User: Which surface of glutathione S-transferase does this 69-residue minibinder cover?

Target: MPPYTIVYFPVRGRCEALRMLLADQGQSWKEEVVTGETWQQGSLKASCLYGQLPKFQDGDFTLYQSNAMLRHLGRSFGLYGKDQREAALVDVVNDGVEDLRCKYVSLIYTNYEAGKDDYVKALPGQLKPFETLLSQNQGGQAFIVGNQISFADYNLLDLLLIHEVLAPGCLKAFPLLSAYVARLSARPKLKAFLASPEHVNRPINGNGKQ

Starting binder: SEDEILEKAARLLVQGRYDELDELYEENEEFFREHFRRFAGNESYARRRLSDEEFYRLLKDYVDWLMQQ

Computed backbone of the complex, before any changes:
């Protein structure tokens, strides 16, 4: 029985980066899928530290907050930079990924029809910092920080993949990000996960918008 | 449409635009009661007008459920 369990709704949402990390690290995990009906009963919500999912279990160790889960596994698997300076930079990137993800989530669930065009027009400015970071690290040929993969790479990869769905061609102006997505997606275990029925058939968001 | 009504309600709630939210509820009262009957599994919501407090609470629960996905 694998030590890892993801407790979440049947969507990619805030867990797909975590799933990609586990898959690329050769780990198995259990999915405990929560339906809207189960959530509305209230007992699971009441048991969650912040009244929210996702919830993550590492054996008997229970975690909340998807970014804390990524950081926890980053420490467990050595996916947090080579030293303290790189670890700080990994945090800088991951917090920037979270900032854009929050804007994406707000668009999807509260303003999709009225706000999508303006969001897409603003998107190049939101992506530019990541292209800049790649350009400053081995000409964009390595990872977002340093020369080894970190949890921020998985979170950034998911963010970029969902934005390619929202705004097809959004990475055309960013050759380093384009190559980065292709290169990370070609990693054997990650490639297999991204092609898997579990990933392909899992909706990005809970309301059918993408 | 139903999706557009819910999206607008979510937006108005998140932005704190309660006067506009009240107006949207008044214009679509039966729709919201039926929606929350289904979402919360509580038949009483369809049988009577929701108070402003009940409406805001139910809408907040719905929006919170959406936004964590």
């Amino acid at each position: 029985m694998p030590p890892y369990t993801i407790v979440y709704f049947p969507v990619r949402g805030r867990c797909e980066a975590l799933r990609m990390l586990l898959a690329d690290q050769g780990q198995s995990w259990k999915e405990e899928v929560v339906t809207g009906e189960t959530w509305q009963q209230g007992s699971l919500k009441a048991s969650c530290l912040y009244g929210q999912l996702p919830k993550f279990q590492d054996g008997d160790f229970t975690l909340y907050q998807s970014n804390a889960m990524l950081r926890h596994l980053g420490r467990s698997f050595g996916l947090y930079g080579k030293d303290q300076r790189e670890a700080a930079l990994v945090d800088v990137v991951n917090d920037g990924v979270e900032d854009l993800r929050c804007k994406y989530v707000s668009l999807i669930y509260t303003n999709y029809e009225a706000g999508k065009d303006d969001y897409v027009k603003a998107l190049p400015g939101q992506l530019k910092p990541f292209e800049t970071l790649l350009s400053q690290n081995q000409g964009g040929q390595a990872f977002i920080v340093g020369n080894q993969i970190s949890f921020a790479d998985y979170n950034l990869l998911d963010l970029l993949l969902i934005h390619e769905v929202l705004a097809p061609g959004c990475l055309k102006a960013f050759p380093l990000l384009s190559a980065y997505v292709a290169r990370l997606s070609a990693r054997p275990k990650l490639k297999a996960f991204l092609a898997s029925p579990e990933h392909v058939n899992r909706p990005i968001n809970g309301n059918g918008k993408q | 449409s139903e999706d557009e009504i819910l999206e607008k309600a979510a937006r108005l709630l998140v932005q704190g635009r309660y006067d506009e939210l009240d107006e949207l509820y008044e214009e679509n009262e039966e729709f919201f009661r039926e929606h929350f009957r289904r979402f919360a599994g509580n038949e009483s919501y369809a049988r009577r007008r929701l108070s402003d407090e009940e409406f805001y609470r139910l809408l907040k629960d719905y929006v919170d459920w959406l936004m964590q996905q």

Expert: It covers two patches. Binder helix 1 and part of helix 4 lie against target Val105 to Glu113. The binder's C-terminal end also reaches target Tyr8, Phe9, Trp39 and Leu53, while helix 2 meets nearby target Gln40. All structures and binding effects here are computed, not measured.

User: The first trial changes binder Glu7 to Gln, Gly41 to Lys and Trp65 to Tyr. Glu7 hydrogen-bonds to the backbone of target Asn111 through Glu113, Gly41 has no steady contact, and Trp65 rests on target Phe9, Gly36 and Trp39. Does the variant gain or lose affinity?

Expert: It gains predicted affinity and becomes the best design so far. Gln7 bonds to the backbone of target Ile108, Asn111 and Tyr112, perhaps because its amide can donate hydrogen bonds as well as accept them. Lys41 meets target Glu37, Tyr65 keeps the tryptophan's partners, and binder Asp3 gains a salt bridge to target Lys209. No single edit can be credited.

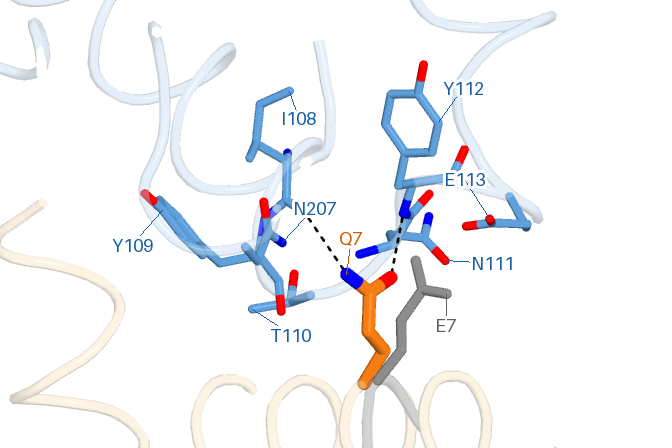
Glu7 to Gln beside target Ile108 to Glu113, with the old side chain gray, the new one orange and target residues blue. The close-ups each come from a single predicted structure, whose polar contacts are dashed; a bond that most other predictions lack is treated as absent in the text.

User: Binder Glu4 grazes target Glu113, Arg11 hydrogen-bonds to target Thr110 and Asn111, and Gln69 contacts target Tyr8, Phe9 and Gly206. Is binding impaired by Glu4 to Asp, Arg11 to Ile and Gln69 to Ile?

Expert: Yes, severely, according to the prediction. No reliable pose emerges, so blaming the loss of arginine's hydrogen bonds is only an inference.

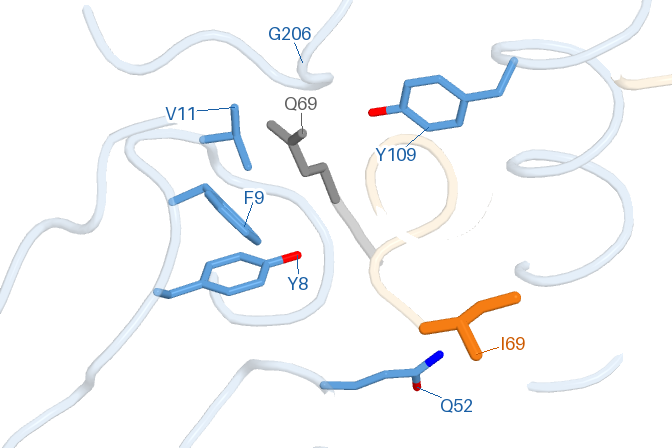
Gln69 to Ile, overlaid on the earlier pose, near target Tyr8, Phe9 and Gly206.

User: Binder Asp3 pairs with target Lys209, Phe39 touches target Gln40, and Leu66 touches target Tyr109. Should Asp3 to Lys, Phe39 to Ile and Leu66 to Val make binding worse?

Expert: Yes, it is predicted to be far worse, and the binder cannot be placed confidently. Lys3 might repel target Lys209, and the shorter valine might fit less snugly.

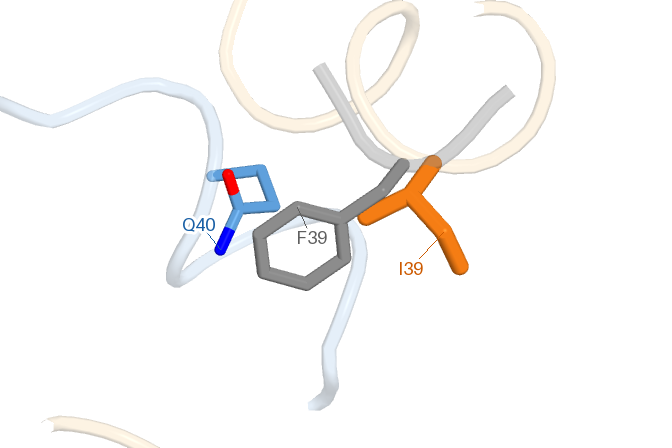
Phe39 to Ile, overlaid on the earlier pose, beside target Gln40.

User: Any benefit from Tyr18 to Phe, Phe39 to Ile and Arg48 to Gly? Of these binder residues, only Phe39 has a steady partner, target Gln40.

Expert: No predicted benefit, and no harm. Ile39 only brushes target Gln40, and the other two remain out of contact. This points to the edits at binder positions 3 or 66 in the previous trial.

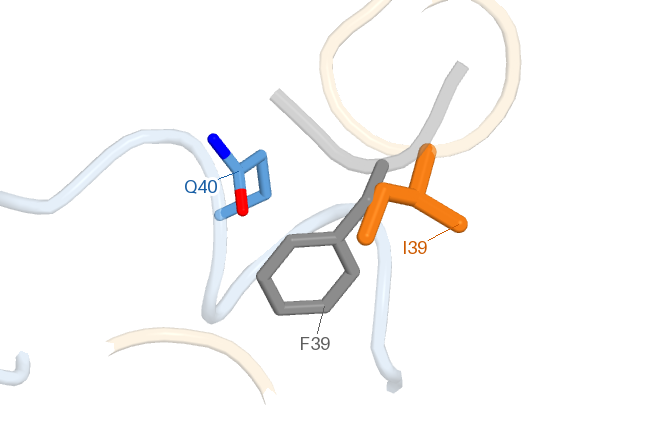
Phe39 to Ile beside target Gln40.

User: Would binder Phe39 to Leu alone, at that same contact, raise or lower binding?

Expert: Neither; modelled binding is about the same. Leucine still lies against target Gln40, suggesting that this contact needs no aromatic ring. Neither neutral variant is carried forward.

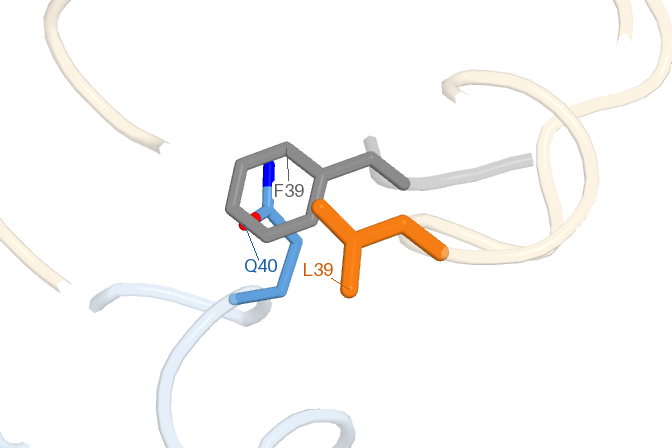
Phe39 to Leu beside target Gln40.

User: Binder Ser44, in helix 3, has no steady target contact. Does Ser44 to Glu gain or lose affinity?

Expert: Neither; predicted affinity is conserved. Glutamate finds no partner either, and the serine stays.

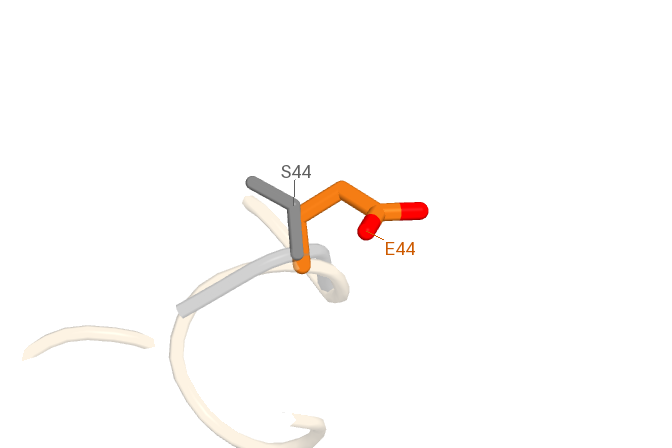
Ser44 to Glu, with no target residue close enough to draw.

User: Is binding impaired by Gln7 to Thr, Phe39 to Thr and Gln68 to Lys? The first two hold the contacts already described, while binder Gln68 sits against target Phe9 and Trp39 and hydrogen-bonds to target Tyr8 and Leu53.

Expert: Yes, predicted binding is greatly impaired, with no dependable pose. Thr7 may be too short to reach the target backbone, and Lys68 may be a poor substitute for a neutral amide.

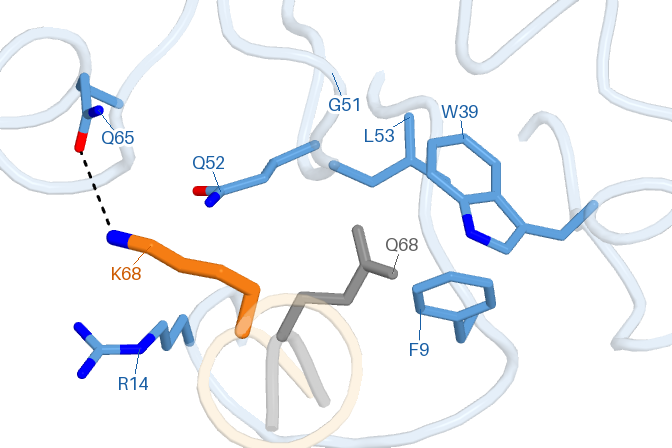
Gln68 to Lys near target Phe9, Trp39, Gln52 and Leu53.

User: Binder Ala40 grazes target Gln40, Tyr65 covers target Phe9, Gly36 and Trp39, and Met67 meets target Val105 and Tyr109. Should Ala40 to Met, Tyr65 to Leu and Met67 to Trp weaken binding?

Expert: Yes, the prediction is much worse. Met40 rests on target Gln40, but Leu65 loses target Gly36. Trp67 trades target Tyr109 for Ser106 and Thr110, and binder Arg11 stops packing against that threonine. The bulky indole may crowd it out.

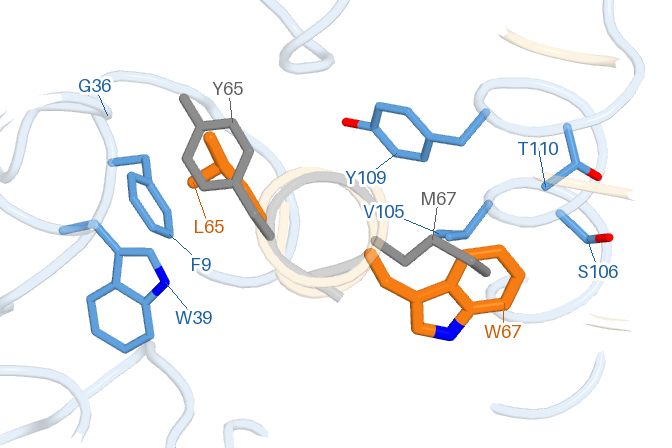
Met67 to Trp and Tyr65 to Leu among target Phe9, Trp39, Val105 and Thr110.

User: Any benefit from Arg11 to Lys, Leu66 to His and Gln68 to Leu? Their present target partners include Thr110, Tyr109 and Leu53, respectively.

Expert: None. The set is a large predicted liability and leaves the pose uncertain. Leu68 cannot form side-chain hydrogen bonds and His66 makes a hydrophobic contact more polar, but any of the three could be responsible.

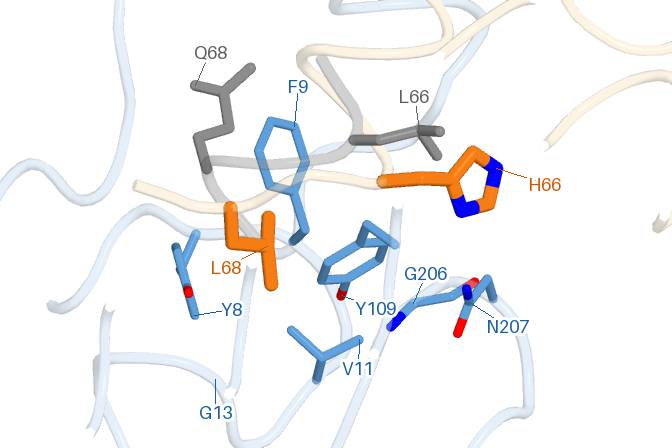
Gln68 to Leu and Leu66 to His near target Tyr8, Phe9 and Tyr109.

User: Binder Arg11 holds target Thr110 and Asn111, while Phe39 and Ala40 border target Gln40. Would Arg11 to Asp, Phe39 to His and Ala40 to Ile raise or lower binding?

Expert: They are expected to lower it sharply. There is no trustworthy pose, though a short, acidic aspartate seems unlikely to replace a long hydrogen-bond donor.

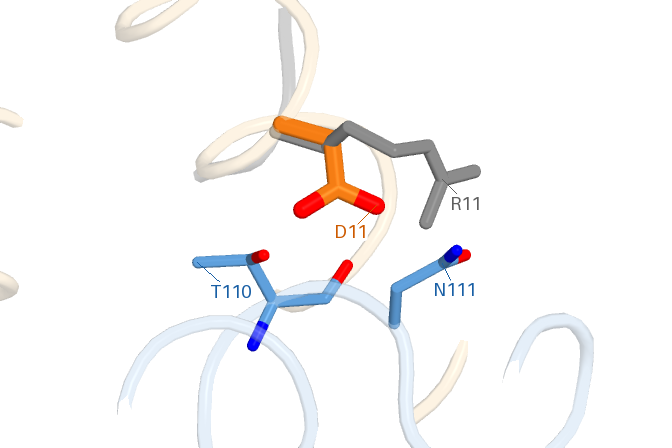
Arg11 to Asp, overlaid on the earlier pose, beside target Thr110 and Asn111.

User: Binder Ala40 only skims target Gln40. Does Ala40 to Tyr gain or lose affinity?

Expert: It gains predicted affinity, so Tyr40 joins the best design so far. The tyrosine still hardly reaches target Gln40, while binder Met67 picks up target Thr110. The effect may be indirect, since the local contacts don't explain it.

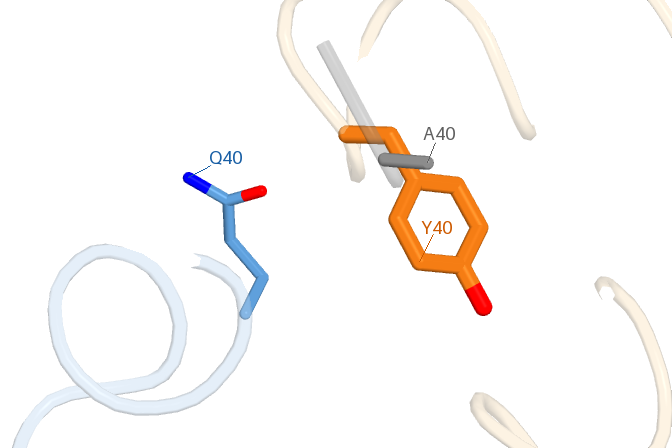
Ala40 to Tyr beside target Gln40.

User: Is binding impaired by Ala10 to Ile, Arg11 to Thr and Gln69 to Tyr? Binder Ala10 and Arg11 both sit against target Thr110, and Gln69 meets target Tyr8, Phe9 and Gly206.

Expert: Yes, heavily in the prediction, and no clear pose forms. Isoleucine may be too large for alanine's space, and threonine may miss arginine's partners.

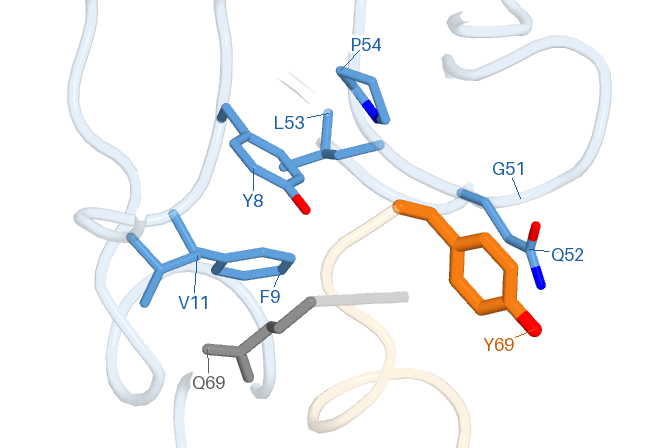
Gln69 to Tyr, overlaid on the earlier pose, near target Tyr8, Phe9 and Gln52.

User: Binder Asp64, in helix 4, has no steady target contact. Should Asp64 to Lys bind worse than the best design so far?

Expert: Yes, far worse, as modelled. Lys64 brushes target Gln52, and salt bridges appear from binder Lys41 and Asp61 to target Glu37 and Lys45. However, binder Met67 loses target Thr110, and the backbones of Gln68 and Gln69 lose their hydrogen bonds to target Tyr8. The charge reversal may unseat the binder's C-terminal end, costing more than the bridges return.

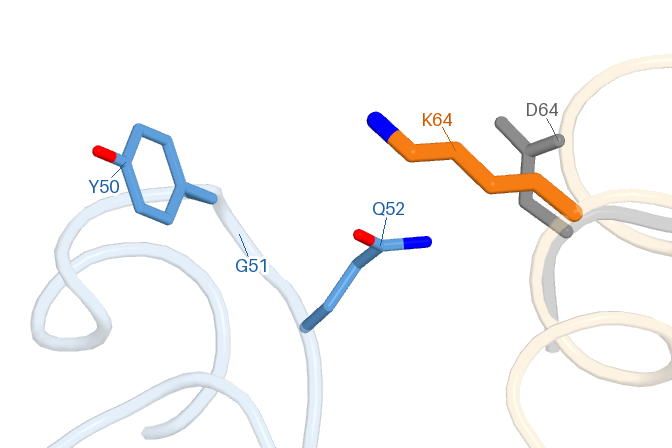
Asp64 to Lys near target Tyr50, Gly51 and Gln52.

User: Any benefit from His35 to Leu, Ala46 to Gly and Arg57 to Glu? They sit in binder helices 2, 3 and 4, without steady target contacts.

Expert: Yes, a predicted benefit, and all three are carried forward. None gains a contact, and binder Gln69 loses its bond to target Tyr8, so the interface offers no explanation.

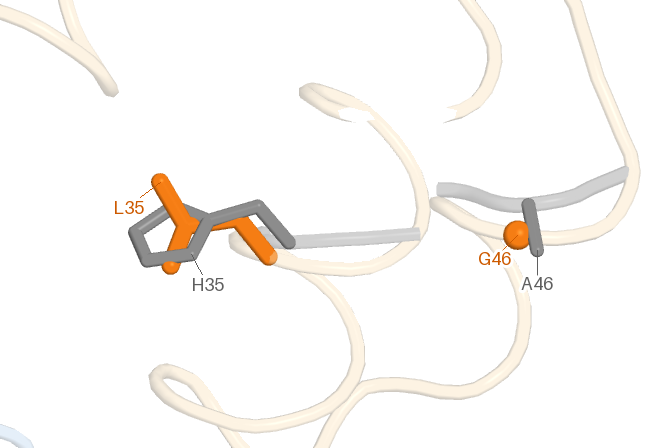
His35 to Leu and Ala46 to Gly, with no target residue close enough to draw.

User: Binder Lys8 grazes target Thr110, Leu66 rests on target Tyr109, and Met67 touches both. Would Lys8 to Tyr, Leu66 to Ile and Met67 to Trp raise or lower binding?

Expert: Lower it, by a wide predicted margin. The first two keep their partners and Trp67 adds target Val105 and Ser106. But binder Phe39 loses a contact with target Gly36, and Arg11 again stops packing against target Thr110. Both Trp67 variants suggest crowding, though neither isolates it.

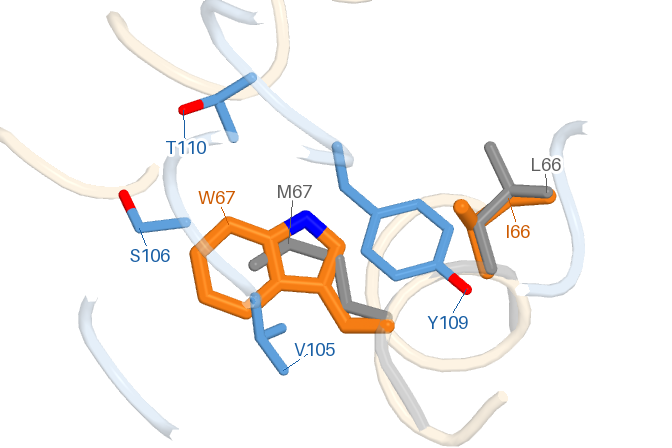
Met67 to Trp and Leu66 to Ile against target Val105, Ser106, Tyr109 and Thr110.

User: Binder Tyr40 skims target Gln40, Lys41 meets target Glu37, and Leu66 meets target Tyr109. Is affinity gained or lost with Tyr40 to Glu, Lys41 to Tyr and Leu66 to Val?

Expert: A great deal of predicted affinity is lost. All three keep their partners and binder Gln69 regains its bond to target Tyr8, but Phe39 loses target Gly36. Removing a positive charge and adding a negative one near target Glu37 may hurt, as may the smaller valine.

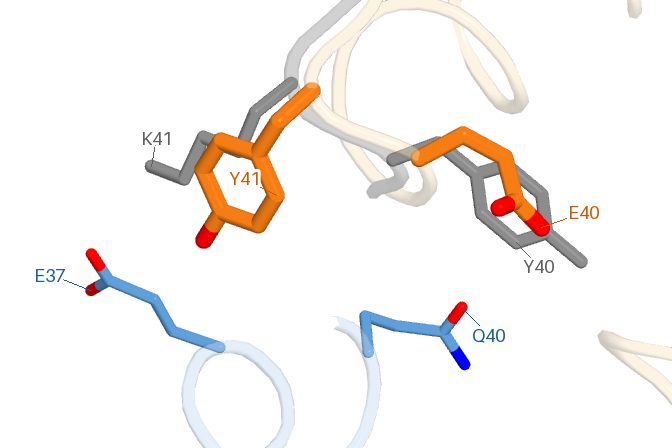
Lys41 to Tyr and Tyr40 to Glu beside target Glu37 and Gln40.

User: Which design is best overall?

Expert: The one carrying Glu7 to Gln, His35 to Leu, Ala40 to Tyr, Gly41 to Lys, Ala46 to Gly, Arg57 to Glu and Trp65 to Tyr. It is predicted to bind far better than the start, with a confidently modelled interface.

Final binder: SEDEILQKAARLLVQGRYDELDELYEENEEFFRELFRRFYKNESYGRRRLSDEEFYELLKDYVDYLMQQ

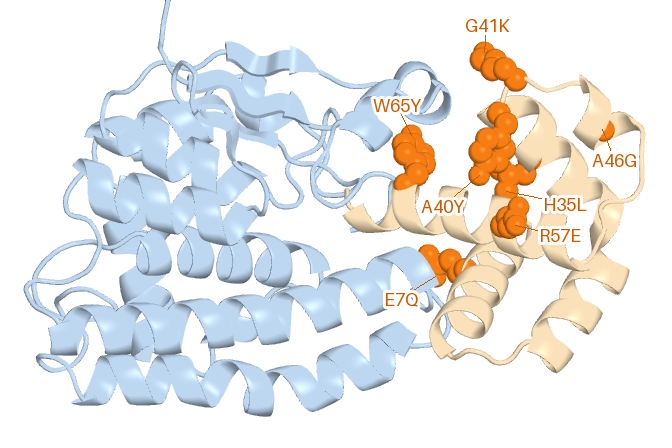
The final complex, with the target pale blue, the binder pale orange and side chains that differ from the start as orange spheres.

User: What does this target want from a binder?

Expert: Around target Ile108 to Tyr112, the predictions favor long hydrogen-bonding side chains, binder Gln7 and Arg11, beside a small Ala10. They favor hydrophobic Leu66 and flexible Met67 against target Tyr109, aromatic Tyr65 over target Phe9 and Trp39, and Gln68 bonding to the backbone of target Leu53, with Gln69 alongside. Complementary charges flank these, with binder Asp3 at target Lys209 and Lys41 near target Glu37. Binder position 39 tolerates leucine, and position 40 prefers tyrosine to alanine.

They disfavor lysine at binder position 64, even though the aspartate there makes no steady contact. Less certainly, because the edits come in groups, they also disfavor replacing Arg11 or Gln68, putting valine, isoleucine or histidine at position 66, and putting tryptophan at position 67.